The target is a core-binding (CB) domain-containing protein from an unclassified Sphingomonas.

Target sequence: MQANAKGVAAGAGGRFELAFAAQFKGGASQPASALPPPDIRDMTPREMADYGFRLFGEGAIDIHTLHRFRRELIATAGTPAADIKMDFAAQARDRLAHLDEVFEPKSSTSYRSLRRLLDFARS

Starting binder: MSEKMDLLQWIFRKKFGISDKKFEEFAEELARRYRGASKSELEEIIEKTFRENGVKPSKAIENIKQLTAELVLELQQ

In silico complex, binder last:
Amino acid sequence: MQANAKGVAAGAGGRFELAFAAQFKGGASQPASALPPPDIRDMTPREMADYGFRLFGEGAIDIHTLHRFRRELIATAGTPAADIKMDFAAQARDRLAHLDEVFEPKSSTSYRSLRRLLDFARS
Amino acid sequence: MSEKMDLLQWIFRKKFGISDKKFEEFAEELARRYRGASKSELEEIIEKTFRENGVKPSKAIENIKQLTAELVLELQQ
Repeated sequence: MQANAKGVAAGAGGRFELAFAAQFKGGASQPASALPPPDIRDMTPREMADYGFRLFGEGAIDIHTLHRFRRELIATAGTPAADIKMDFAAQARDRLAHLDEVFEPKSSTSYRSLRRLLDFARS
Repeated sequence: MSEKMDLLQWIFRKKFGISDKKFEEFAEELARRYRGASKSELEEIIEKTFRENGVKPSKAIENIKQLTAELVLELQQ
């Protein structure tokens, strides 16, 4: 007679994990590198999101900052504005000014991610 | 919640080539299968999934794992 203690995470998505494996093998391409950093004062929402994704993969920004880099692409999705140049540094400064006006703590994720984005602006 | 799902779907598409539907199915399956699991228990399961699929540890992968576990907990609400 066998008494069996159920193992932690036993059977944890076995079939589902196999489906993921097939997808991973198809998606692991390496992007080009060694290009000069783009100027975030003159980028489209699509370019900014792609730049953020690259920085995130390199460990230079966290996922909350990546969300800030991608925010305008979300807002312009499916429209020509996603491919029109804009000044992300000016936008971030405006948003920080608003957070200061409403007394948002400087330690907040919102504040820190906008501040981090500005680290990539050139004066 | 939909903000976390949207961001993770985009990351999984770009980094792993996983469709939005496949990622949603993954997250919902974890939410259904592991009701009552802690965030750290879910993170262990997600980390195991990454390891089994050849995904190397990194700061980015740690961030993705943590946010995915948060999403799964939210789906259980």

All structures and binding outcomes here are computed predictions, and none has been tested by experiment.

## Variant 1

The binder takes alanine in place of Glu3, glutamate in place of Lys14 and alanine in place of Phe16. Lys14 forms a salt bridge with target Asp50 and lies against target Phe53; the other two only graze the target.

Predicted affinity falls sharply, and no reliable bound structure emerges. Repulsion between the new glutamate and target Asp50 may contribute.

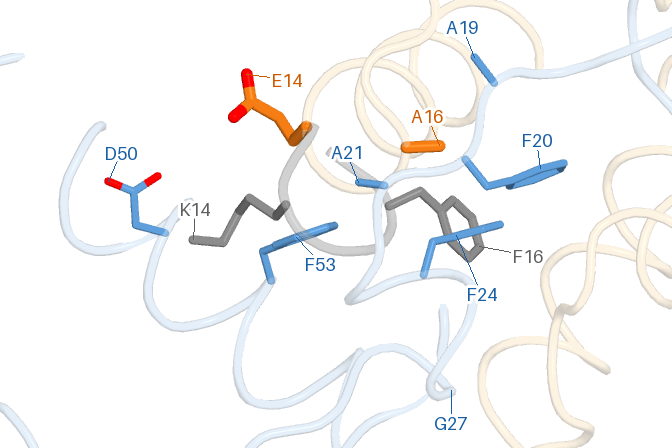
Binder Ala16 and Glu14 with target Phe24, Asp50 and Phe53, showing old side chains in gray, new ones in orange and target residues in blue. These views use one predicted model apiece and draw its polar contacts as dashes; the text counts only contacts that most of the models share.

## Variant 2

The starting binder receives glutamine in place of Asp6, aspartate in place of Trp10 and leucine in place of Ala60. Asp6 pairs with target Arg70, Trp10 nestles among target Ala49, Phe53, Leu66 and Arg70, and Ala60 meets target Phe56.

These changes are expected to reduce affinity greatly. The binder cannot be placed with confidence, plausibly because a salt bridge is removed and a small charged group suits a largely hydrophobic site poorly.

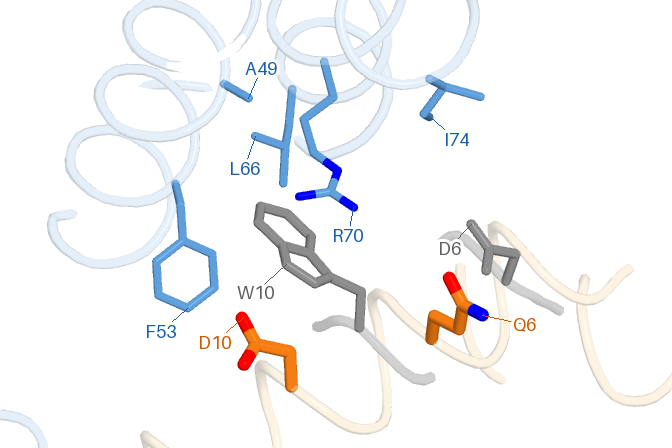
Binder Asp10 and Gln6 with target Phe53, Leu66 and Arg70.

## Variant 3

This variant has alanine in place of binder Phe16, aspartate in place of Gly17 and tryptophan in place of Tyr34. All three original residues merely brush the target.

Modelled affinity drops steeply, leaving no dependable pose. Such light contacts do not explain the loss, although the loop may need glycine's flexibility.

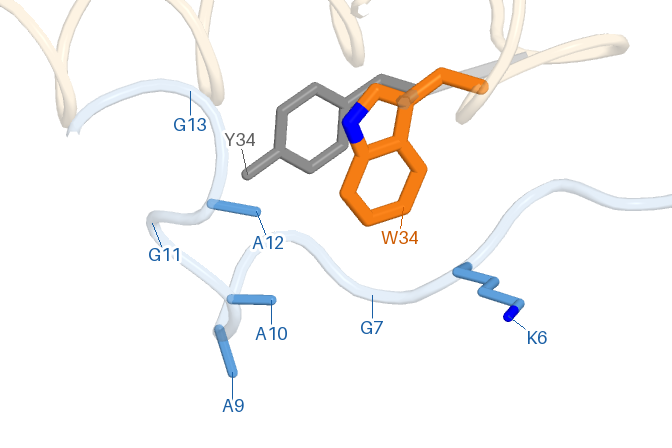
Binder Trp34 with target Ala9, Ala10 and Ala12.

## Variant 4

The binder gets arginine in place of Lys14, glutamate in place of Lys21 and arginine in place of Lys48. Only Lys14 has steady partners, target Asp50 and Phe53.

The combination is expected to enhance affinity and becomes the running best. In a shifted pose, binder Arg14 keeps both partners, Arg48 reaches target Gln2, and binder Lys59 meets target Gly59. Arginine's flat, charged end may suit an acid beside an aromatic ring, but no change is tested alone.

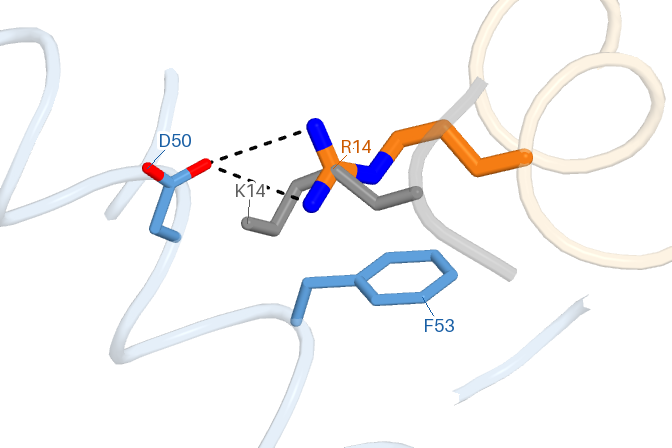
Arginine in place of binder Lys14, with target Asp50 and Phe53.

## Variant 5

The running best takes aspartate in place of Trp10, leucine in place of Arg48 and asparagine in place of Ile64. Trp10 occupies the site around target Phe53 and Leu66, while the others touch target Gln2 and Phe56, respectively.

A large loss of affinity is predicted, with no trustworthy pose. Making two hydrophobic contact residues polar is a likely cause.

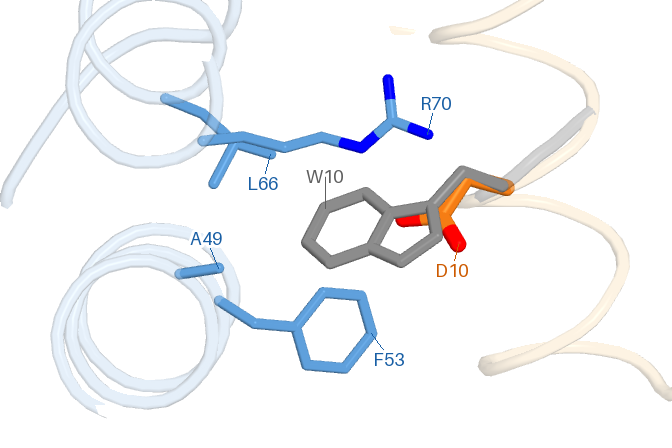
Binder Asp10, laid onto the earlier pose, with target Ala49, Phe53, Leu66 and Arg70.

## Variant 6

The only change is threonine in place of binder Lys15, which skims target Gly27 and Phe53.

It is expected to reduce affinity greatly. Threonine skims the same residues, but the binder moves, and its Asn63 loses both packing and a backbone hydrogen bond with target Ile63. The damage may be indirect, perhaps because a β-branched residue sits poorly in the first helix.

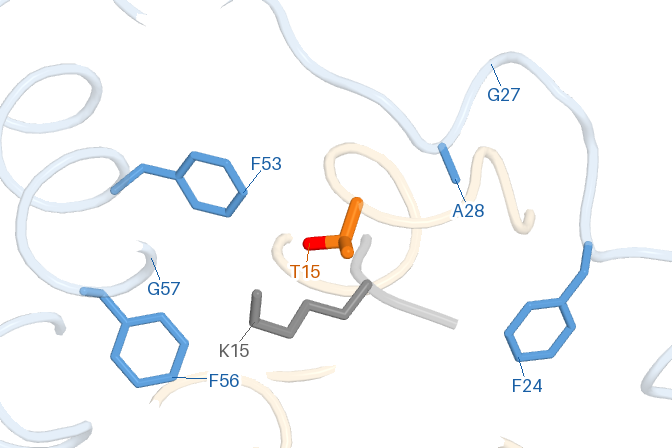
Binder Thr15 with target Gly27 and Phe53.

## Variant 7

Here the binder carries tryptophan in place of Phe26, isoleucine in place of Glu29 and leucine in place of Phe50. The first two positions rest on target Phe16; the third has no steady partner.

Predicted affinity is about the same, so the running best stays. Both contacts with target Phe16 persist, Trp26 adds target Phe20, and Leu50 reaches target Phe24. The extra packing brings no evident net benefit.

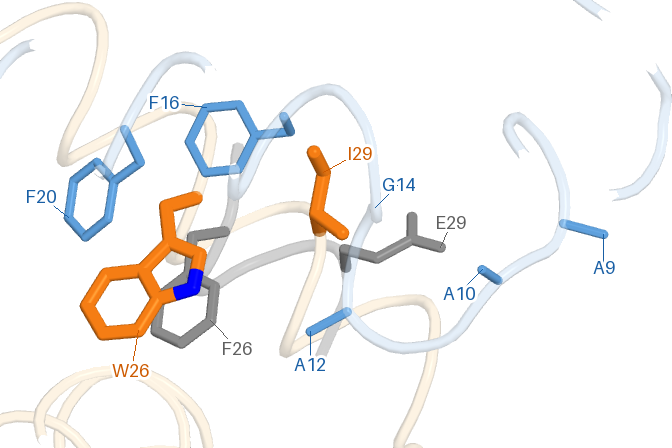
Binder Trp26 and Ile29 with target Phe16 and Phe20.

## Variant 8

The binder changes are leucine in place of Asp6, tyrosine in place of Leu30 and methionine in place of Asn53. The originals, respectively, pair with target Arg70, graze target Phe16 and lean on target Phe20.

Computed affinity is far lower. Tyr30 settles against target Phe16 and Met53 against target Phe20 and Ala21, but Leu6 scarcely reaches target Arg70. Losing that salt bridge may outweigh the added packing.

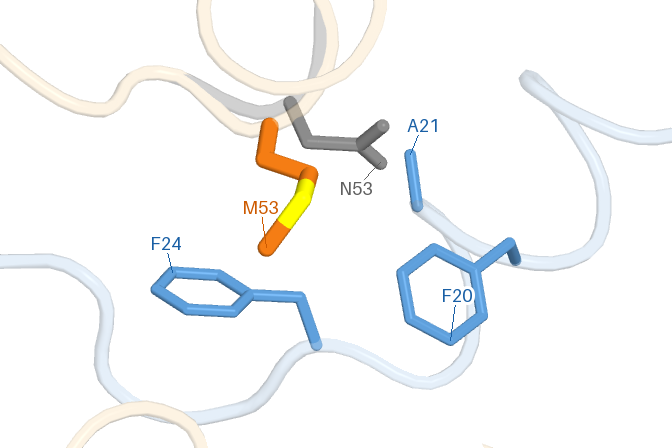
Methionine in place of binder Asn53, with target Phe20, Ala21 and Phe24 and the old binder laid onto the new pose.

## Variant 9

Leucine goes in place of binder Arg14, the partner of target Asp50 and Phe53.

This single change is expected to reduce affinity sharply. Leucine still touches the ring, but the salt bridge disappears and the pose shifts. Hydrophobic contact alone therefore seems insufficient here.

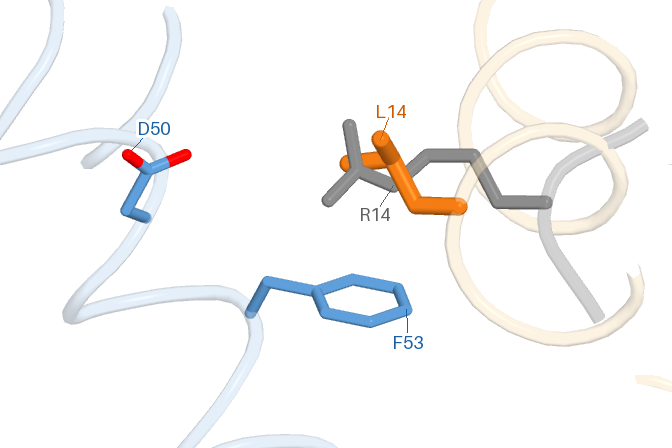
Binder Leu14 with target Asp50 and Phe53.

## Variant 10

The binder has methionine in place of Leu30, leucine in place of Val55 and asparagine in place of Ile64. Leu30 brushes target Phe16, Val55 contacts target Phe20, and Ile64 lies on target Phe56.

Expected affinity plunges, and the pose is uncertain. Asn64 also appears in variant 5, suggesting, without isolating it, that an amide suits target Phe56 poorly.

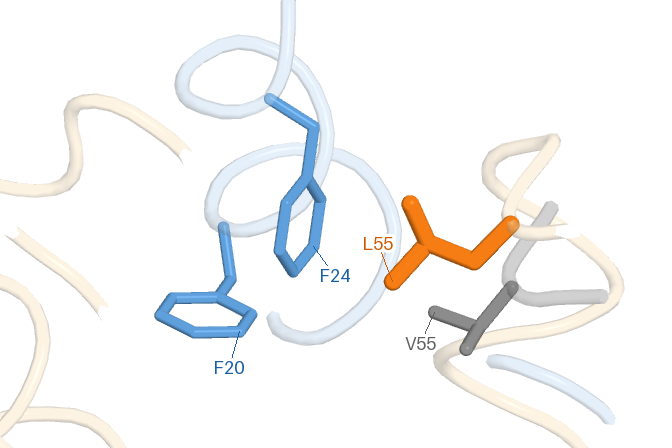
Binder Leu55 with target Phe20 and Phe24.

## Variant 11

In the binder's fourth helix, glutamine stands in place of Asn63, which touches target Phe56, Asp62 and Ile63 and hydrogen-bonds to the backbone of that isoleucine.

The change is expected to enhance affinity and joins the running best. Glutamine keeps these interactions as the pose shifts, while binder Lys59 leaves target Gly59. The contacts do not explain the gain, though a longer side chain may allow better hydrogen-bond geometry.

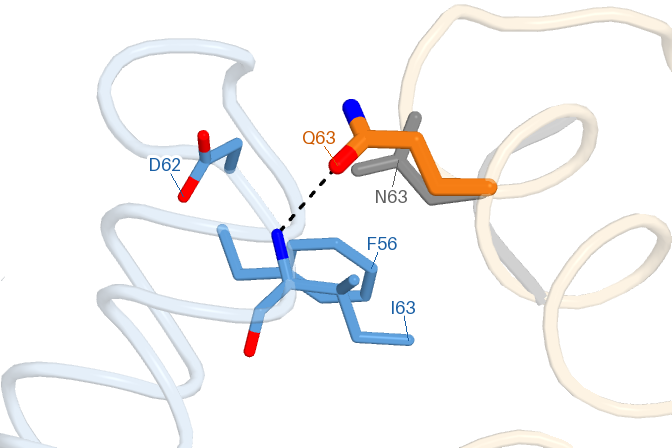
Binder Gln63 with target Phe56, Asp62 and Ile63.

## Variant 12

One helical turn along, tyrosine goes in place of binder Leu67, which rests against target Ile63.

Affinity is predicted to stay roughly level, and the change is not kept. Tyrosine preserves the contact, while binder Glu3 and Leu7 gain packing on target His67 and Ile63, respectively. Either bulky side chain apparently serves.

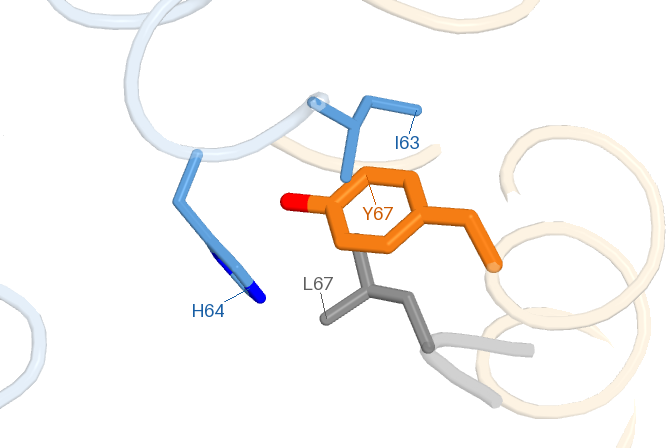
Binder Tyr67 with target Ile63 and His64.

## Variant 13

The binder takes tyrosine in place of Val55, tyrosine in place of Gln63 and tryptophan in place of Ile64. Val55 now touches target Phe24, the other two meet target Phe56, and Gln63 also bonds to the target backbone.

The modelled result is much weaker binding, without a credible pose. Three large rings may crowd the interface, and the hydrogen-bonding amide is gone.

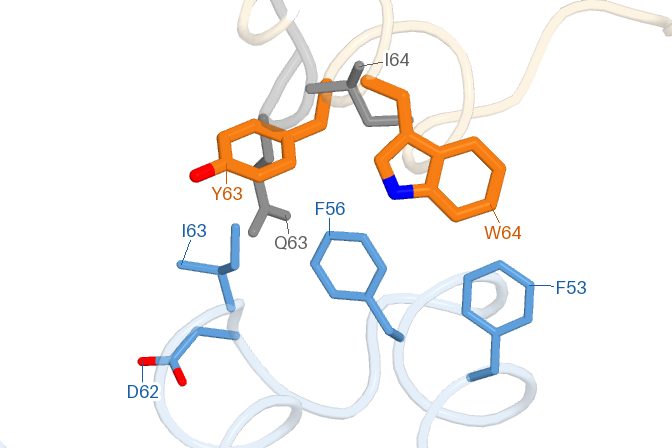
Binder Tyr63 and Trp64 with target Phe56, Asp62 and Ile63.

## Variant 14

This binder has isoleucine in place of Leu7, glutamate in place of Ala60 and asparagine in place of Gln63. Leu7 grazes target Ile63, His67 and Arg70; the other two both contact target Phe56.

Together they are expected to reduce affinity severely, and no clear pose emerges. Besides undoing variant 11, they put a charge beside an aromatic ring, which may be costly.

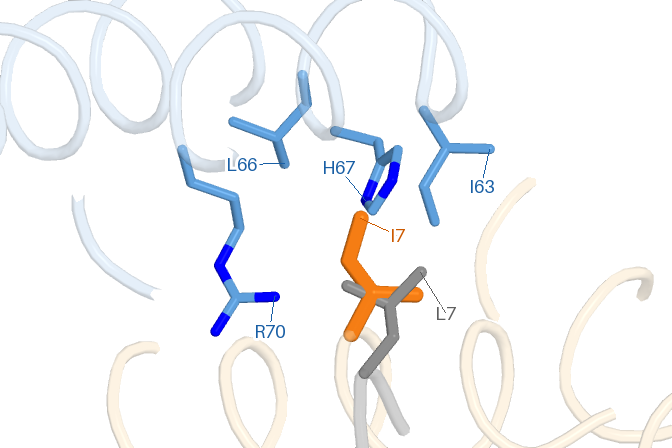
Binder Ile7 with target Ile63, Leu66, His67 and Arg70.

## Variant 15

The binder receives methionine in place of Ile11, tyrosine in place of Arg33 and arginine in place of Gln63. Ile11 sits against target Ile63 and Leu66, while the others hydrogen-bond to the backbone of target Ala12 and Ile63, respectively.

Predicted affinity falls far below that of the running best. With no reliable structure, disruption of those hydrogen bonds is only a possible explanation.

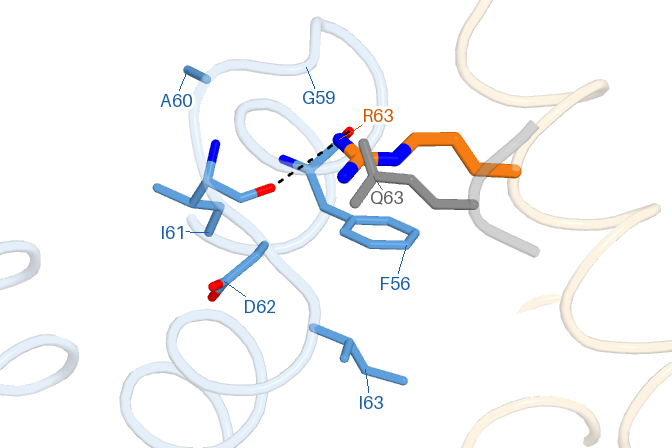
Binder Arg63 with target Phe56, Asp62 and Ile63.

## Variant 16

The changes are tyrosine in place of binder Glu3, tyrosine in place of Arg14 and tryptophan in place of Val55. Glu3 brushes target His67 and Arg71, Arg14 pairs with target Asp50, and Val55 touches target Phe24.

A steep reduction in affinity is expected. The binder shifts, with Tyr3 against target His67 and Tyr14 against target Phe53, while Trp55 finds no steady partner. The missing salt bridge probably contributes, as in variant 9.

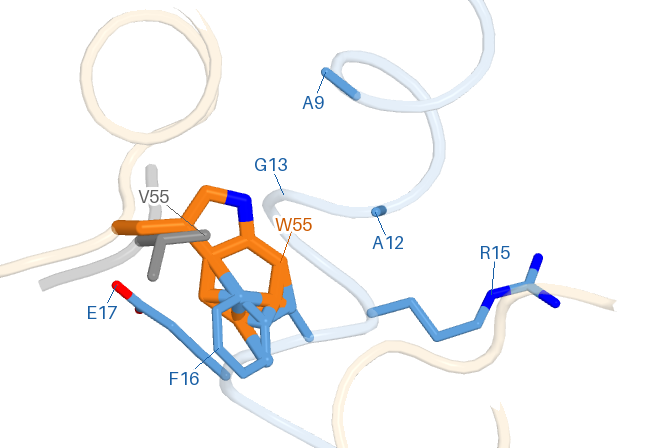
Binder Trp55 with target Arg15, Phe16 and Glu17, the old binder laid onto the new pose.

## Variant 17

The binder carries leucine in place of Ile11, methionine in place of Arg14 and tyrosine in place of Val55. Their target partners are, in order, Ile63 and Leu66, Asp50 and Phe53, and Phe24.

This set is expected to reduce affinity. In a shifted pose, Leu11 adds target Phe53 and Phe56, and Tyr55 hydrogen-bonds to the backbone of target Lys25. Methionine cannot pair with target Asp50, a loss that the new contacts may only partly offset.

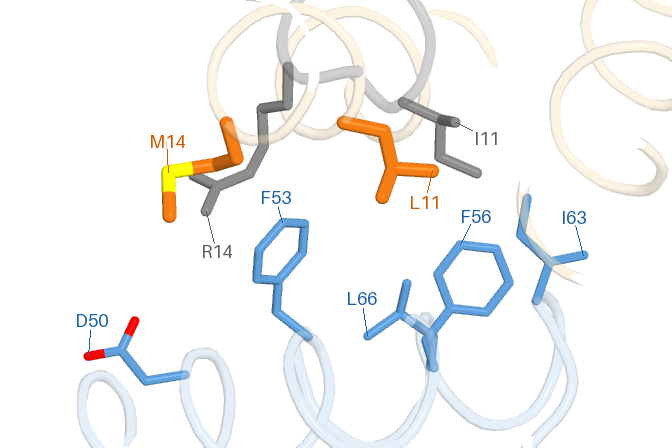
Binder Leu11 and Met14 with target Asp50, Phe53, Phe56, Ile63 and Leu66.

## Variant 18

The binder gets histidine in place of Leu7, proline in place of Asp20 and tyrosine in place of Leu67. Leu7 skims target Ile63, His67 and Arg70, Asp20 has no steady partner, and Leu67 contacts target Ile63.

The trio is expected to enhance affinity and becomes the running best. His7 hydrogen-bonds to target Arg70 and the backbone of target Ile63 and His67, and packs against target Leu66 and His67. Tyr67 covers target Ile63 and His64, binder Gln63 loses its packing on that isoleucine, and Pro20 makes no steady contact. Histidine's polar ring offers a plausible explanation, since Tyr67 alone is neutral, but its contribution is not isolated.

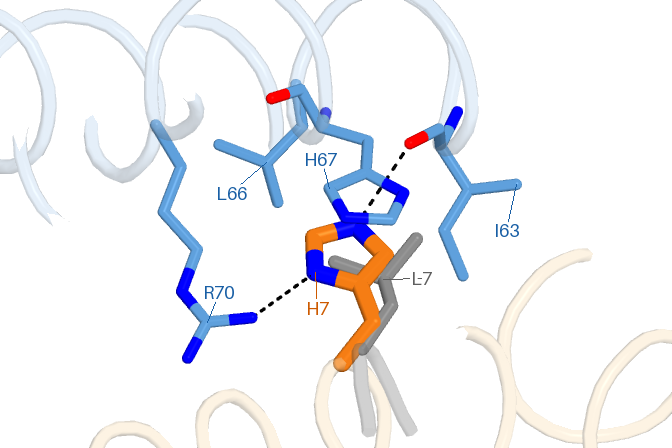
Binder His7 with target Ile63, Leu66, His67 and Arg70.

## The resulting design

Variant 18 is the best overall, with predicted affinity far above that of the starting binder. It carries the new residues His7, Arg14, Pro20, Glu21, Arg48, Gln63 and Tyr67.

Final sequence: MSEKMDHLQWIFRRKFGISPEKFEEFAEELARRYRGASKSELEEIIERTFRENGVKPSKAIEQIKQYTAELVLELQQ

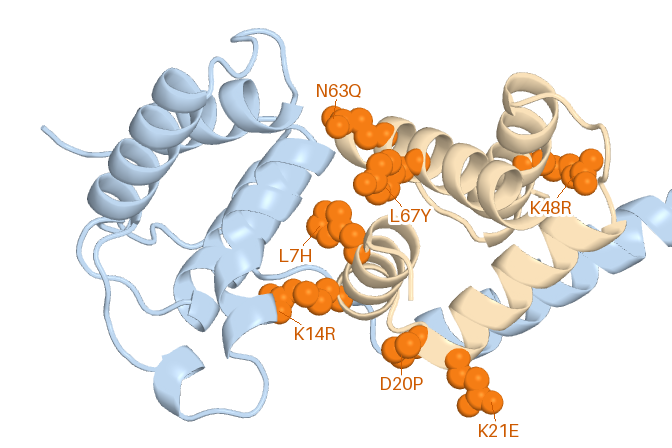
The whole complex, with the target pale blue, the binder pale orange and side chains that differ from the start as orange spheres.

## What the target wants

The predictions favor hydrophobic packing flanked by matched polar groups. On the binder's first helix, Trp10 and Ile11 cover the patch around target Phe53, Ile63 and Leu66. Beside them, binder Asp6 pairs with target Arg70, and binder His7 supplies hydrogen bonds. The clearest preference is for a positive charge at binder position 14, opposite target Asp50.

On the fourth helix, the predictions favor small Ala60 and hydrophobic Ile64 against target Phe56, glutamine at binder position 63 bonding to the target backbone, and leucine or tyrosine at 67. Binder Phe12, Phe16, Ile18, Phe26 and Val55 provide nonpolar cover for target Phe16, Phe20 and Phe24.

Variants that remove either salt bridge, make binder positions 10, 60 or 64 polar, or put tyrosine or arginine at 63 all have lower predicted affinity, although most of this evidence comes from combined changes. Threonine at binder position 15 is disfavored on its own, and extra packing does not appear to make up for a lost charge pair.